# A minibinder for a LuxR family regulator

The target was a LuxR family transcriptional regulator from Chloroflexota: MTLLRRLIETLLQKKDAVEESRVFLQDEELIAVIKDVARQQKRAEEDIVADFTKVGLNQFLTQNELEERWSSLSRREQQVAALICLGYRNYEIAEILVIAPETVKTHLQSIFNKFNLRSSKELRLALKNWDFREWWDHNRQE

The starting binder was an 88-residue helical miniprotein: SLFFLGSRIEQLIVFLFQFLLDQILADGDSTPEQLRARFEALKRAIRSLVDKVQEASGRKTRERQEAIDEEFAEGRRRLEATIRRLAQ

Here is the predicted structure of the unmutated complex.
């Protein structure tokens, strides 16, 4: 449970997340579910909590970094990145955005540098759970 | 989907739901009735956590409730798919 408190404090960027930590650490219904899972798997409850904490911390740190890198993209770079993740080829992106194909390549280099990635394939993999269709519908004009 | 929940603690609760559901659905020894009962117990626990976190933060919106309900609906689809596979 100490690890879970550290995770919550890290995620909230608070030194004193006592109330939020108490919600997780003392919820009887959650504790009952964790006990049942642990018994089913013949594992200690602490090991279930440790696994969740490790996965959760890694996922939130990764998503937070990706969101920060996304925010560092210009609007045009965000449009290019979204269309890459939607599966469009460079020439299709140039047509959709009404820009030169060389300009698409320049945007892609900037995107890869800002994400510390090397290819469109890596970008699609990193953002595979992001809903770019919804994003595009809200942001294509603006 | 993009993270449209309003806070990181609520995102953590969603990931807790998904993590525990994965553990429940991985159990090859459970009957469909046991899986359904565990799913309902998990839903109650997660909804309790969301309510408590929203009360503690003083922020509660319809959009956050809809997001959690969508996670439960997806979880139920996964549950029923798992039960169908066990029937084969």
């Amino acid at each position: 449970m100490t690890l879970l408190r550290r995770l919550i404090e890290t995620l909230l960027q608070k030194k004193d997340a006592v109330e939020e930590s108490r919600v997780f650490l003392q919820d009887e219904e959650l504790i009952a579910v964790i006990k049942d899972v642990a018994r089913q798997q013949k594992r200690a409850e602490e090991d279930i909590v440790a696994d969740f904490t490790k996965v959760g911390l890694n996922q939130f740190l990764t998503q937070n970094e990706l969101e920060e890198r996304w925010s560092s993209l210009s609007r045009r770079e965000q449009q290019v990145a979204a269309l890459i993740c939607l599966g469009y080829r460079n020439y299709e992106i140039a047509e959709i955005l009404v820009i030169a194909p060389e300009t698409v390549k320049t945007h892609l280099q900037s995107i890869f540098n800002k994400f510390n990635l090397r290819s469109s394939k890596e970008l699609r993999l990193a953002l595979k759970n992001w809903d770019f269709r919804e994003w595009w519908d809200h942001n294509r004009q603006e | 989907s993009l993270f449209f929940l309003g806070s990181r603690i609520e995102q953590l609760i969603v990931f807790l739901f998904q993590f525990l559901l994965d553990q429940i659905l991985a159990d090859g020894d459970s009957t469909p009735e046991q899986l359904r009962a565990r799913f309902e117990a998990l839903k109650r626990a997660i909804r309790s956590l969301v309510d408590k976190v929203q009360e503690a933060s003083g922020r509660k919106t319809r959009e956050r409730q809809e997001a959690i309900d969508e996670e439960f609906a997806e979880g139920r689809r996964r549950l029923e798919a798992t039960i169908r596979r066990l029937a084969q």

The binder's first helix lay against a hydrophobic patch formed by the target's Leu7, Ile8, Leu11, Leu12, Phe24 and Phe52. Its second helix reached the target's acidic Asp27, Glu29 and Asp36. All structures and binding outcomes here came from computation, and none was measured.

Each design put substitutions into the template, the best binder so far. Substituted positions always belong to the binder, and the residues they contact belong to the target.

## The first helix and the hydrophobic patch

The first design was Gln11Ser/Leu12Phe/Phe15Ser. Gln11 had no steady partner, Leu12 sat on the target's Leu7, Leu11, Phe24 and Phe52, and Phe15 grazed Phe52 and Gln59. Scored against the target, the variant showed a predicted gain in affinity and became the template. Phe12 kept the leucine's partners and added Leu4 and Gly56, suggesting that the ring filled the patch better. Ser15 and the backbone of Ser11 both hydrogen-bonded to Gln59.

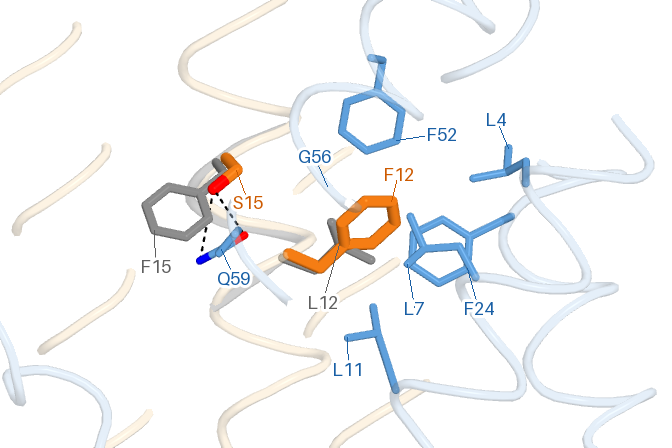
Leu12Phe and Phe15Ser near the target's Phe24, Phe52 and Gln59, with the old binder laid onto the new pose (old side chains gray, new ones orange, target residues blue). In every panel, a dashed line is a polar contact in that particular model; a bond that most other predictions lack is treated as absent in the text.

Next came Gly6Phe/Arg8Pro/Leu16Val. Gly6 had no regular contact, Arg8 touched Leu11 and Phe60 while bonding to Asn64 and Glu67, and Leu16 rested on Leu30 and Phe52. In this variant, predicted recognition of the target was far better, and it became the template. Phe6 packed on Asn129 and hydrogen-bonded to it through the backbone, while Pro8 kept only Leu11 and Val16 only Phe52. Better seating of the binder's N-terminal loop, perhaps helped by proline's rigidity, may have outweighed the lost contacts.

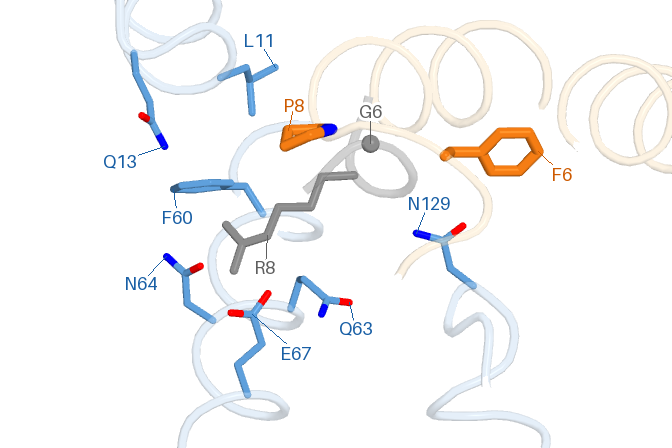
Arg8Pro and Gly6Phe with the target's Leu11, Asn64, Glu67 and Asn129.

## The second helix and the N-terminal loop

In Ser1Gly/Arg38Leu/Leu42Phe, the outgoing Arg38 had formed a salt bridge with Asp36, while Ser1 brushed Trp135 and Asn139, and Leu42 brushed Val33. Judged against the template, the design conferred greatly diminished predicted binding and was dropped. It could not be placed reliably on the target, so the missing salt bridge was only one possible cause.

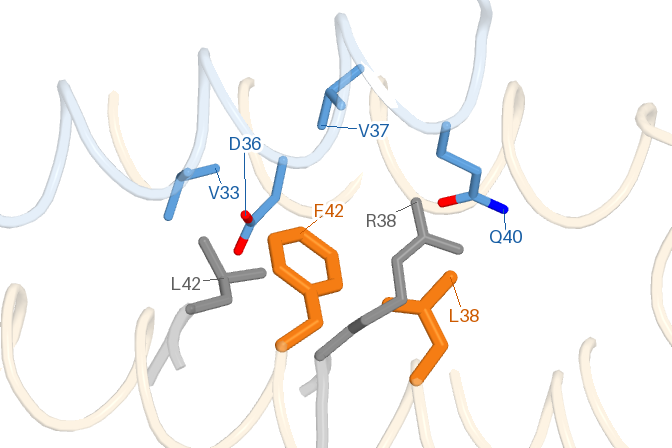
Arg38Leu and Leu42Phe beside the target's Val33, Asp36 and Gln40.

Phe3Glu/Ile9Met/Ser15Ala followed. Phe3 had packed on Glu134, Trp135 and His138, and paired its backbone with that of Asp131. Ile9 lay on the hydrophobic patch, and Ser15 skimmed Gly56 and Gln59. The result was a predicted loss in affinity, and the template stayed. Glu3 kept the backbone bond but traded aromatic packing for likely repulsion from Glu134. Met9 also lost Leu11.

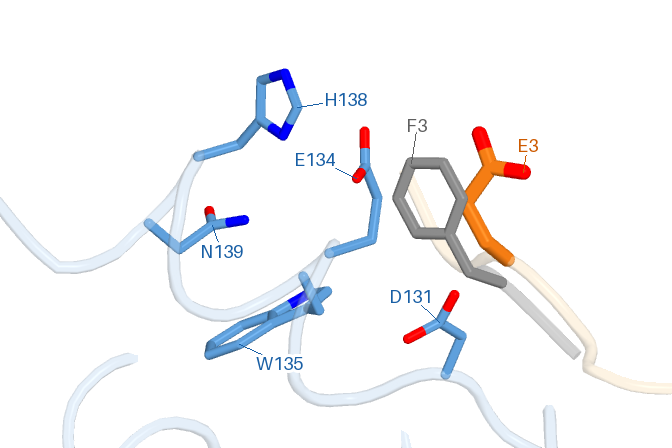
Phe3Glu near the target's Asp131, Glu134, Trp135 and His138.

Phe3Ser/Leu5Phe/Leu20Ala changed that same ring, along with Leu5, which paired its backbone with Asn129 and packed on Asn129 and Asp131. Leu20 had only fringe contacts, including Leu30 and Phe52. Modelled recognition was far poorer, and the design was set aside. Ser3 hydrogen-bonded to Glu134 but missed Trp135 and His138, and Phe5 added Trp130. A small polar group probably could not replace the ring, though shrinking Leu20 may also have cost something.

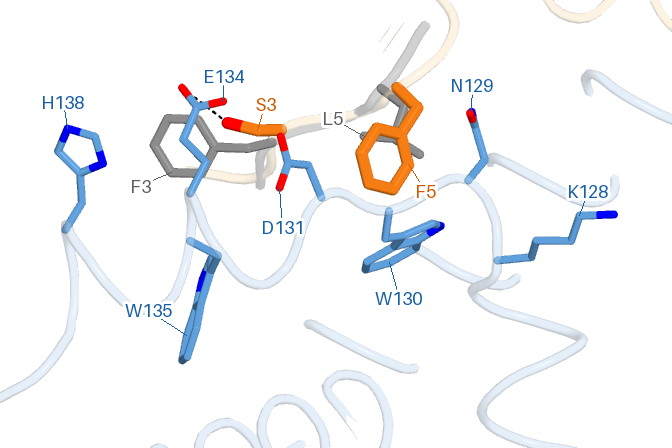
Phe3Ser and Leu5Phe along the target's Asn129, Trp130, Glu134 and Trp135.

With Leu5Val/Ile9Thr/Ile13Leu, the loop leucine on Asn129 changed together with Ile9, which touched the target's Ile8, Leu11, Leu12 and Phe24, and Ile13, which touched Phe24. Relative to the template, predicted binding was sharply diminished, and nothing was kept. Leu13 still met Phe24, but Thr9 left the patch to hydrogen-bond with Glu20, and binder residues 4 to 6 lost Asn129. Losing the hydrophobic anchor at position 9 may have unsettled the neighbouring loop.

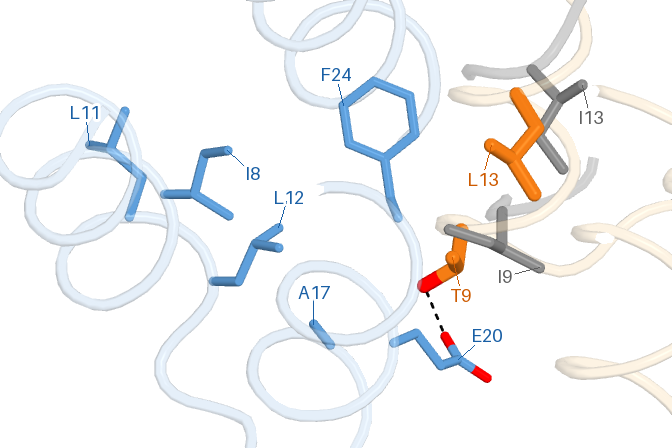
Ile9Thr and Ile13Leu with the target's Ile8, Leu11, Glu20 and Phe24.

## The aromatic contacts and the loop's partners

Phe4Asn/Phe12Thr/Phe19Trp replaced three rings. Phe4 had rested on Glu67, Asn129 and Trp130, Phe12 spanned the patch from Leu4 to Gly56, and Phe19 lay on Asp51, Phe52 and Val55. Scoring predicted a large loss in affinity, and the variant was discarded. No dependable bound arrangement emerged, plausibly because small polar residues had replaced two well-packed rings.

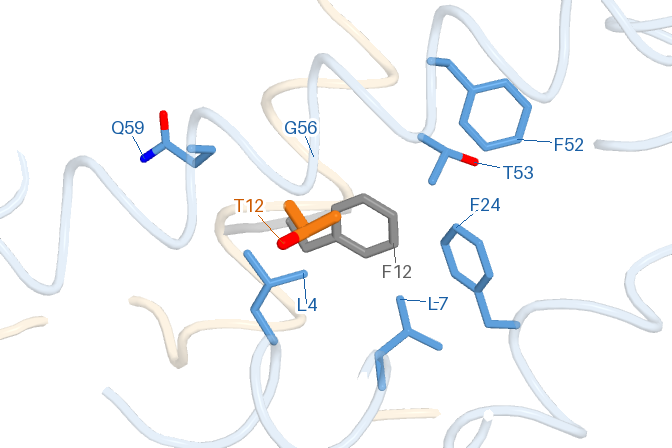
Phe12Thr among the target's Leu4, Leu7, Phe24 and Phe52.

In Leu2Met/Leu5Gln/Ala45Arg, the original Leu2 had packed on Glu67, Trp70 and Trp130, Leu5 on Asn129 and Asp131, and Ala45 on Glu29 and Leu30. Predicted recognition was much poorer, so the template stood. The binding geometry was uncertain. Arginine may have been too bulky for the alanine's place, but the cause could not be isolated.

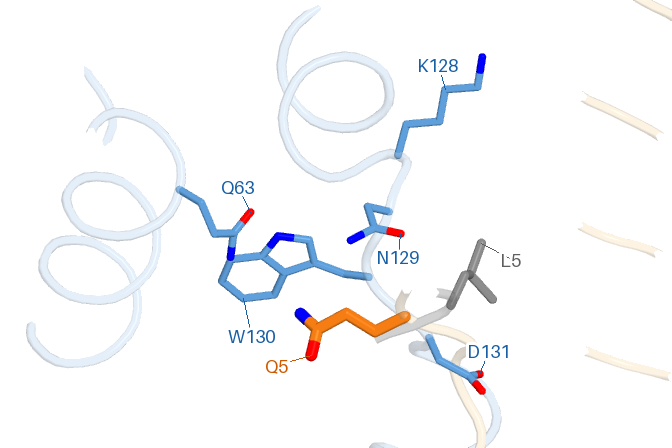
Leu5Gln near the target's Asn129, Trp130 and Asp131, with the variant laid onto the earlier design's pose.

Leu2Val/Ile24Pro/Lys52Glu again altered the leucine on Trp70 and Trp130. Ile24 had only grazed Val37, while Lys52 touched Val23 and formed a salt bridge with the target's Asp27. Against the template, this conferred far weaker computed binding and was rejected. The model offered no trustworthy complex. Proline could have disrupted the first helix, and glutamate could have repelled that aspartate.

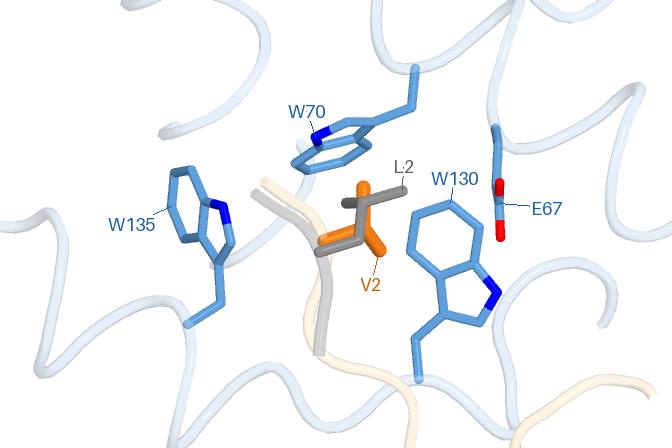
Leu2Val beside the target's Glu67, Trp70 and Trp130.

Phe6Leu/Phe12Leu/Ser15Tyr changed the ring on Asn129, the ring in the central patch, and the serine near Gln59. This variant showed a predicted loss in affinity and was not adopted. Leu6 kept the Asn129 contacts and Tyr15 packed on Gln59, but Leu12 fell short of Leu4, Phe52, Thr53 and Gly56. An underfilled patch was the likeliest explanation.

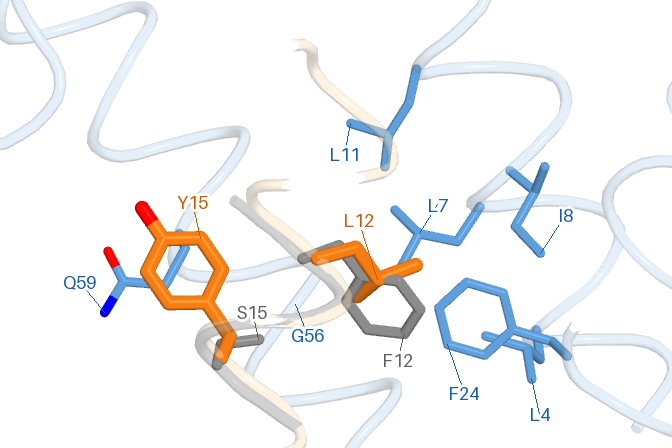
Phe12Leu and Ser15Tyr with the target's Leu7, Leu11, Phe24 and Gln59.

## The centre of the interface and its rim

In Ser11Gly/Glu63Ala/Arg77Glu, only Ser11 had steady partners, hydrogen-bonding to Asn129 and, through its backbone, to Gln59. The other two positions lay on the third helix. Predicted recognition was essentially intact, and the template was retained. Gly11 kept the backbone bond, suggesting that the serine hydroxyl mattered little. A salt bridge from the binder's Glu74 to Lys128 appeared, while one from its Arg44 to Glu29 disappeared.

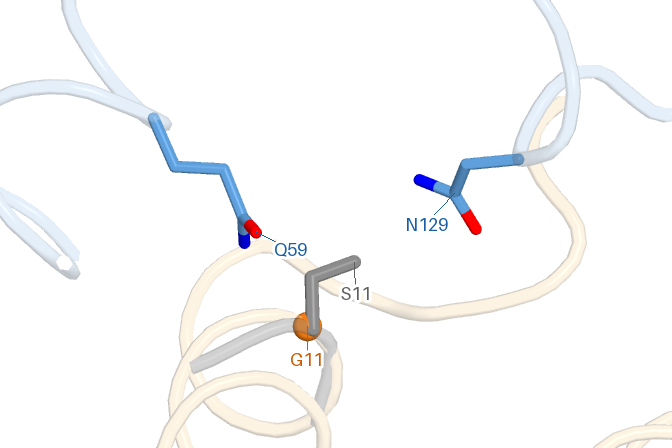
Ser11Gly with the target's Gln59 and Asn129.

Phe4Leu/Leu5Ser/Phe12Asn altered the two loop residues that met Asn129, plus the ring lying on Phe24 and Phe52. Compared with the template, expected binding was greatly diminished, and the design was abandoned. Its position on the target was unresolved. Asparagine was presumably a poor match for the hydrophobic patch, although the loop changes could have contributed.

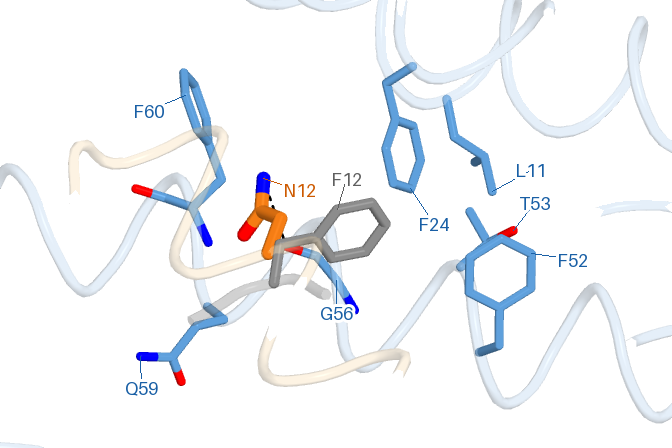
Phe12Asn among the target's Leu11, Phe24, Phe52 and Gly56.

Ser11Gly/Gln23Val/Glu63Arg removed the hydroxyl bonded to Asn129, a glutamine that packed on Val37 and hydrogen-bonded to Gln41, and a glutamate without steady contacts. Predicted affinity showed no real change, and the template stayed. Gly11 again held Gln59, Val23 packed on Val37 and Gln41, and Arg63 formed salt bridges with Asp131 and Glu134. Such peripheral charge pairs may be worth little in water, or their benefit may have been offset.

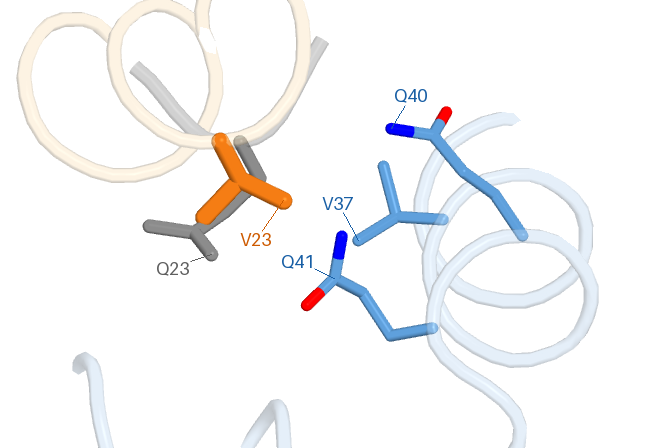
Gln23Val beside the target's Val37, Gln40 and Gln41.

Ser11Phe/Phe12Ile/Glu63Ala changed the serine between Gln59 and Asn129, the central ring, and the same unengaged glutamate. Modelled recognition was far poorer, and the variant was dropped. The binder shifted, with Phe11 against Gly56, Gln59, Phe60, Gln63 and Asn129, and Ile12 away from Leu4, Leu7 and Leu11. The binder's Phe6 lost its backbone bond to Asn129. Extra bulk at position 11 may have pushed the helix out of place.

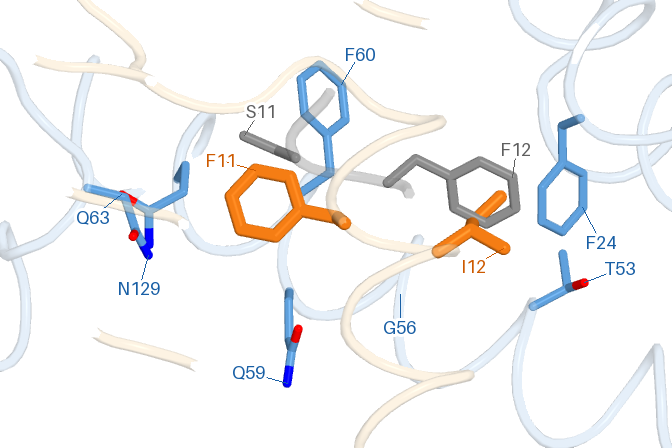
Phe12Ile and Ser11Phe with the target's Phe24, Gly56, Gln59 and Asn129.

## Polar groups in the loop and helices

Phe3His/Phe4Tyr/Val16Leu replaced the ring on Trp135 and His138, the ring on Glu67, Asn129 and Trp130, and the valine on Phe52. Judged against the template, it conferred much weaker predicted binding and went no further. His3 lost Trp135 and His138, Tyr4 hydrogen-bonded to Glu67 but lost Asn129, and Leu16 regained Leu30. More polar rings apparently seated the loop less well.

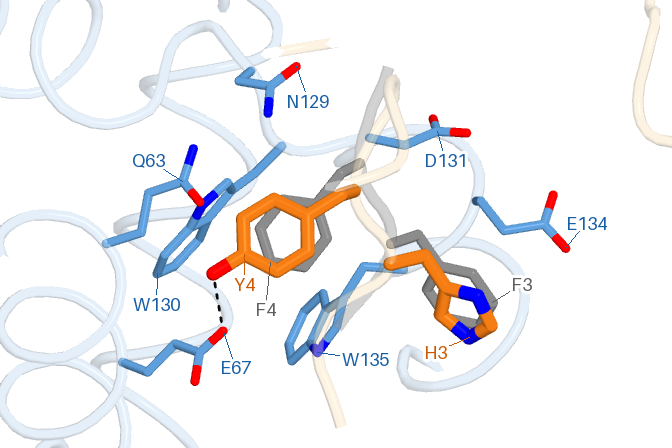
Phe4Tyr and Phe3His near the target's Glu67, Trp130, Glu134 and Trp135.

In Phe12Tyr/Ala41Asp/Ala45His, the central ring changed along with Ala41, which brushed Val33, and Ala45, which packed on Glu29 and Leu30. The variant scored a predicted loss in affinity, leaving the template in place. Tyr12 hydrogen-bonded to the backbone of Phe52 but lost Leu7, Leu11 and Thr53. Asp41 had no steady partner, and His45 bonded to Glu29 while leaving Leu30. Accommodating the hydroxyl may have displaced the ring.

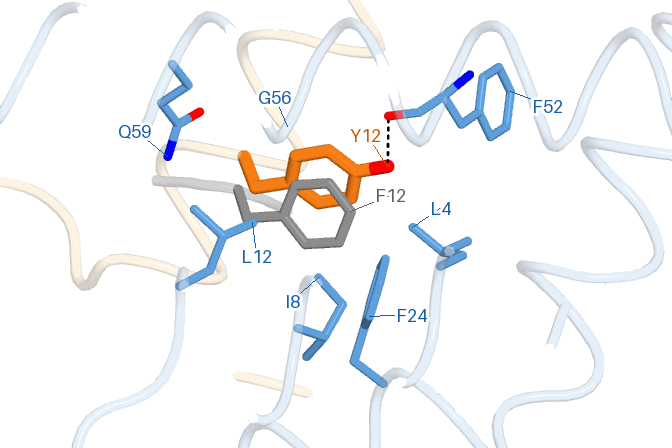
Phe12Tyr among the target's Leu4, Ile8, Phe24 and Phe52.

Leu5Val/Ala41Lys/Lys52Arg altered the leucine paired with Asn129, the alanine near Val33, and the lysine bridging to the target's Asp27. Computed recognition was about the same, and the template was kept. Val5 preserved the leucine's contacts, Lys41 still skimmed Val33, and Arg52 maintained the salt bridge. Valine was therefore unlikely to have been the sole cause of the earlier Leu5Val/Ile9Thr/Ile13Leu result.

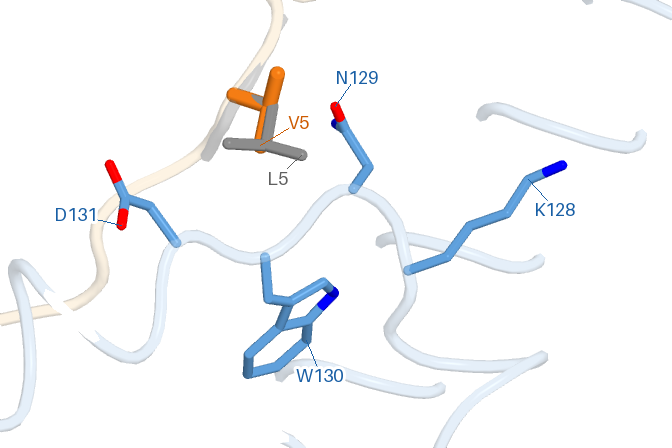
Leu5Val with the target's Lys128, Asn129, Trp130 and Asp131.

Phe4Met/Leu5Lys/Lys52Glu changed the ring on Glu67, Asn129 and Trp130, the adjacent backbone-paired leucine, and that same bridging lysine. Relative to the template, predicted binding was diminished, and the design was not kept. Met4 touched only Trp130, while Lys5 retained the backbone pairing and added a hydrogen bond to the backbone of Lys128. Glu52 lost the salt bridge, and the binder's Ser48 also let go of the target's Asp27. Reduced packing and reversed charge probably both counted.

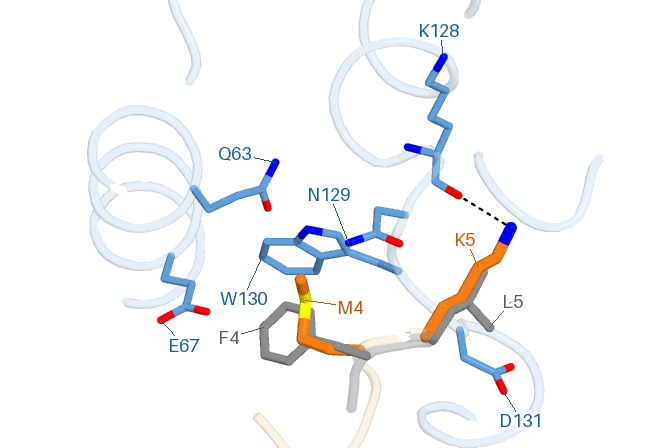
Leu5Lys and Phe4Met near the target's Glu67, Lys128, Asn129 and Trp130.

In Leu2Phe/Ile13Leu/Arg44Lys, Leu2 had packed on Glu67, Trp70 and Trp130, Ile13 on Phe24, and Arg44 had formed a salt bridge with Glu29. Scoring predicted a loss in affinity, and the template remained. Each new residue kept its predecessor's partners. The binder's Phe12 lost Thr53 and its Ser48 lost the target's Asp27, but the contacts offered no clear explanation.

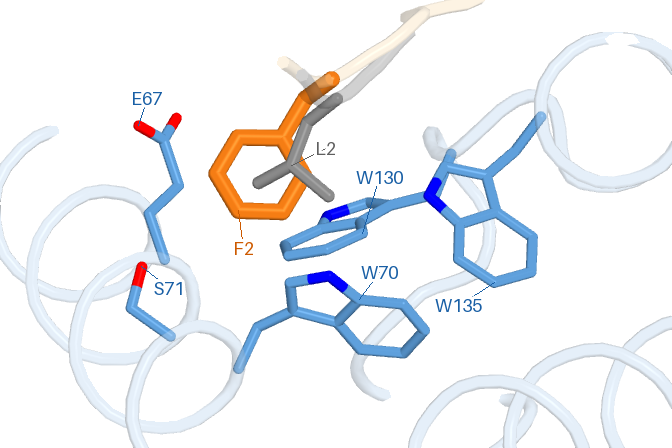
Leu2Phe beside the target's Glu67, Trp70, Trp130 and Trp135.

## The interface as a whole

The best binder was the second design, carrying Gly6Phe/Arg8Pro/Gln11Ser/Leu12Phe/Phe15Ser/Leu16Val. Its interface was modelled with confidence, and its predicted binding was far better than that of the starting binder.

Its sequence was: SLFFLFSPIESFIVSVFQFLLDQILADGDSTPEQLRARFEALKRAIRSLVDKVQEASGRKTRERQEAIDEEFAEGRRRLEATIRRLAQ

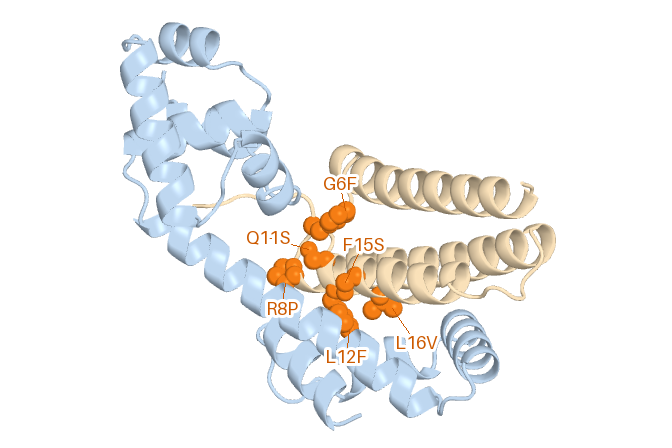
The whole final complex, with the target pale blue, the binder pale orange, and side chains that differ from the start as orange spheres.

Because substitutions always came in groups, the preferences at single positions remained inferences. On the first helix, the predictions favored phenylalanine at binder position 12 and isoleucine at 9 to cover the patch around the target's Leu11 and Phe24, with Phe19 against the target's Phe52. Position 11 appeared to need a small residue, either serine or glycine.

They also favored a hydrophobic N-terminal loop, with binder Leu2, Phe3 and Phe4 against the target's Trp70, Trp130 and Trp135. Positions 3, 5 and 6 supplied backbone bonds to the target's Asp131 and Asn129, with leucine or valine serving at 5, and phenylalanine at 6 arriving alongside Pro8. On the second helix, the favored pattern was alanine at 45 and positive charges at 38, 44 and 52, facing the target's Asp36, Glu29 and Asp27.

The predictions argued against smaller or more polar replacements for the rings at binder positions 3, 4 and 12, a polar residue at 9, bulk at 11, and acidic side chains facing the target's Glu134 or Asp27.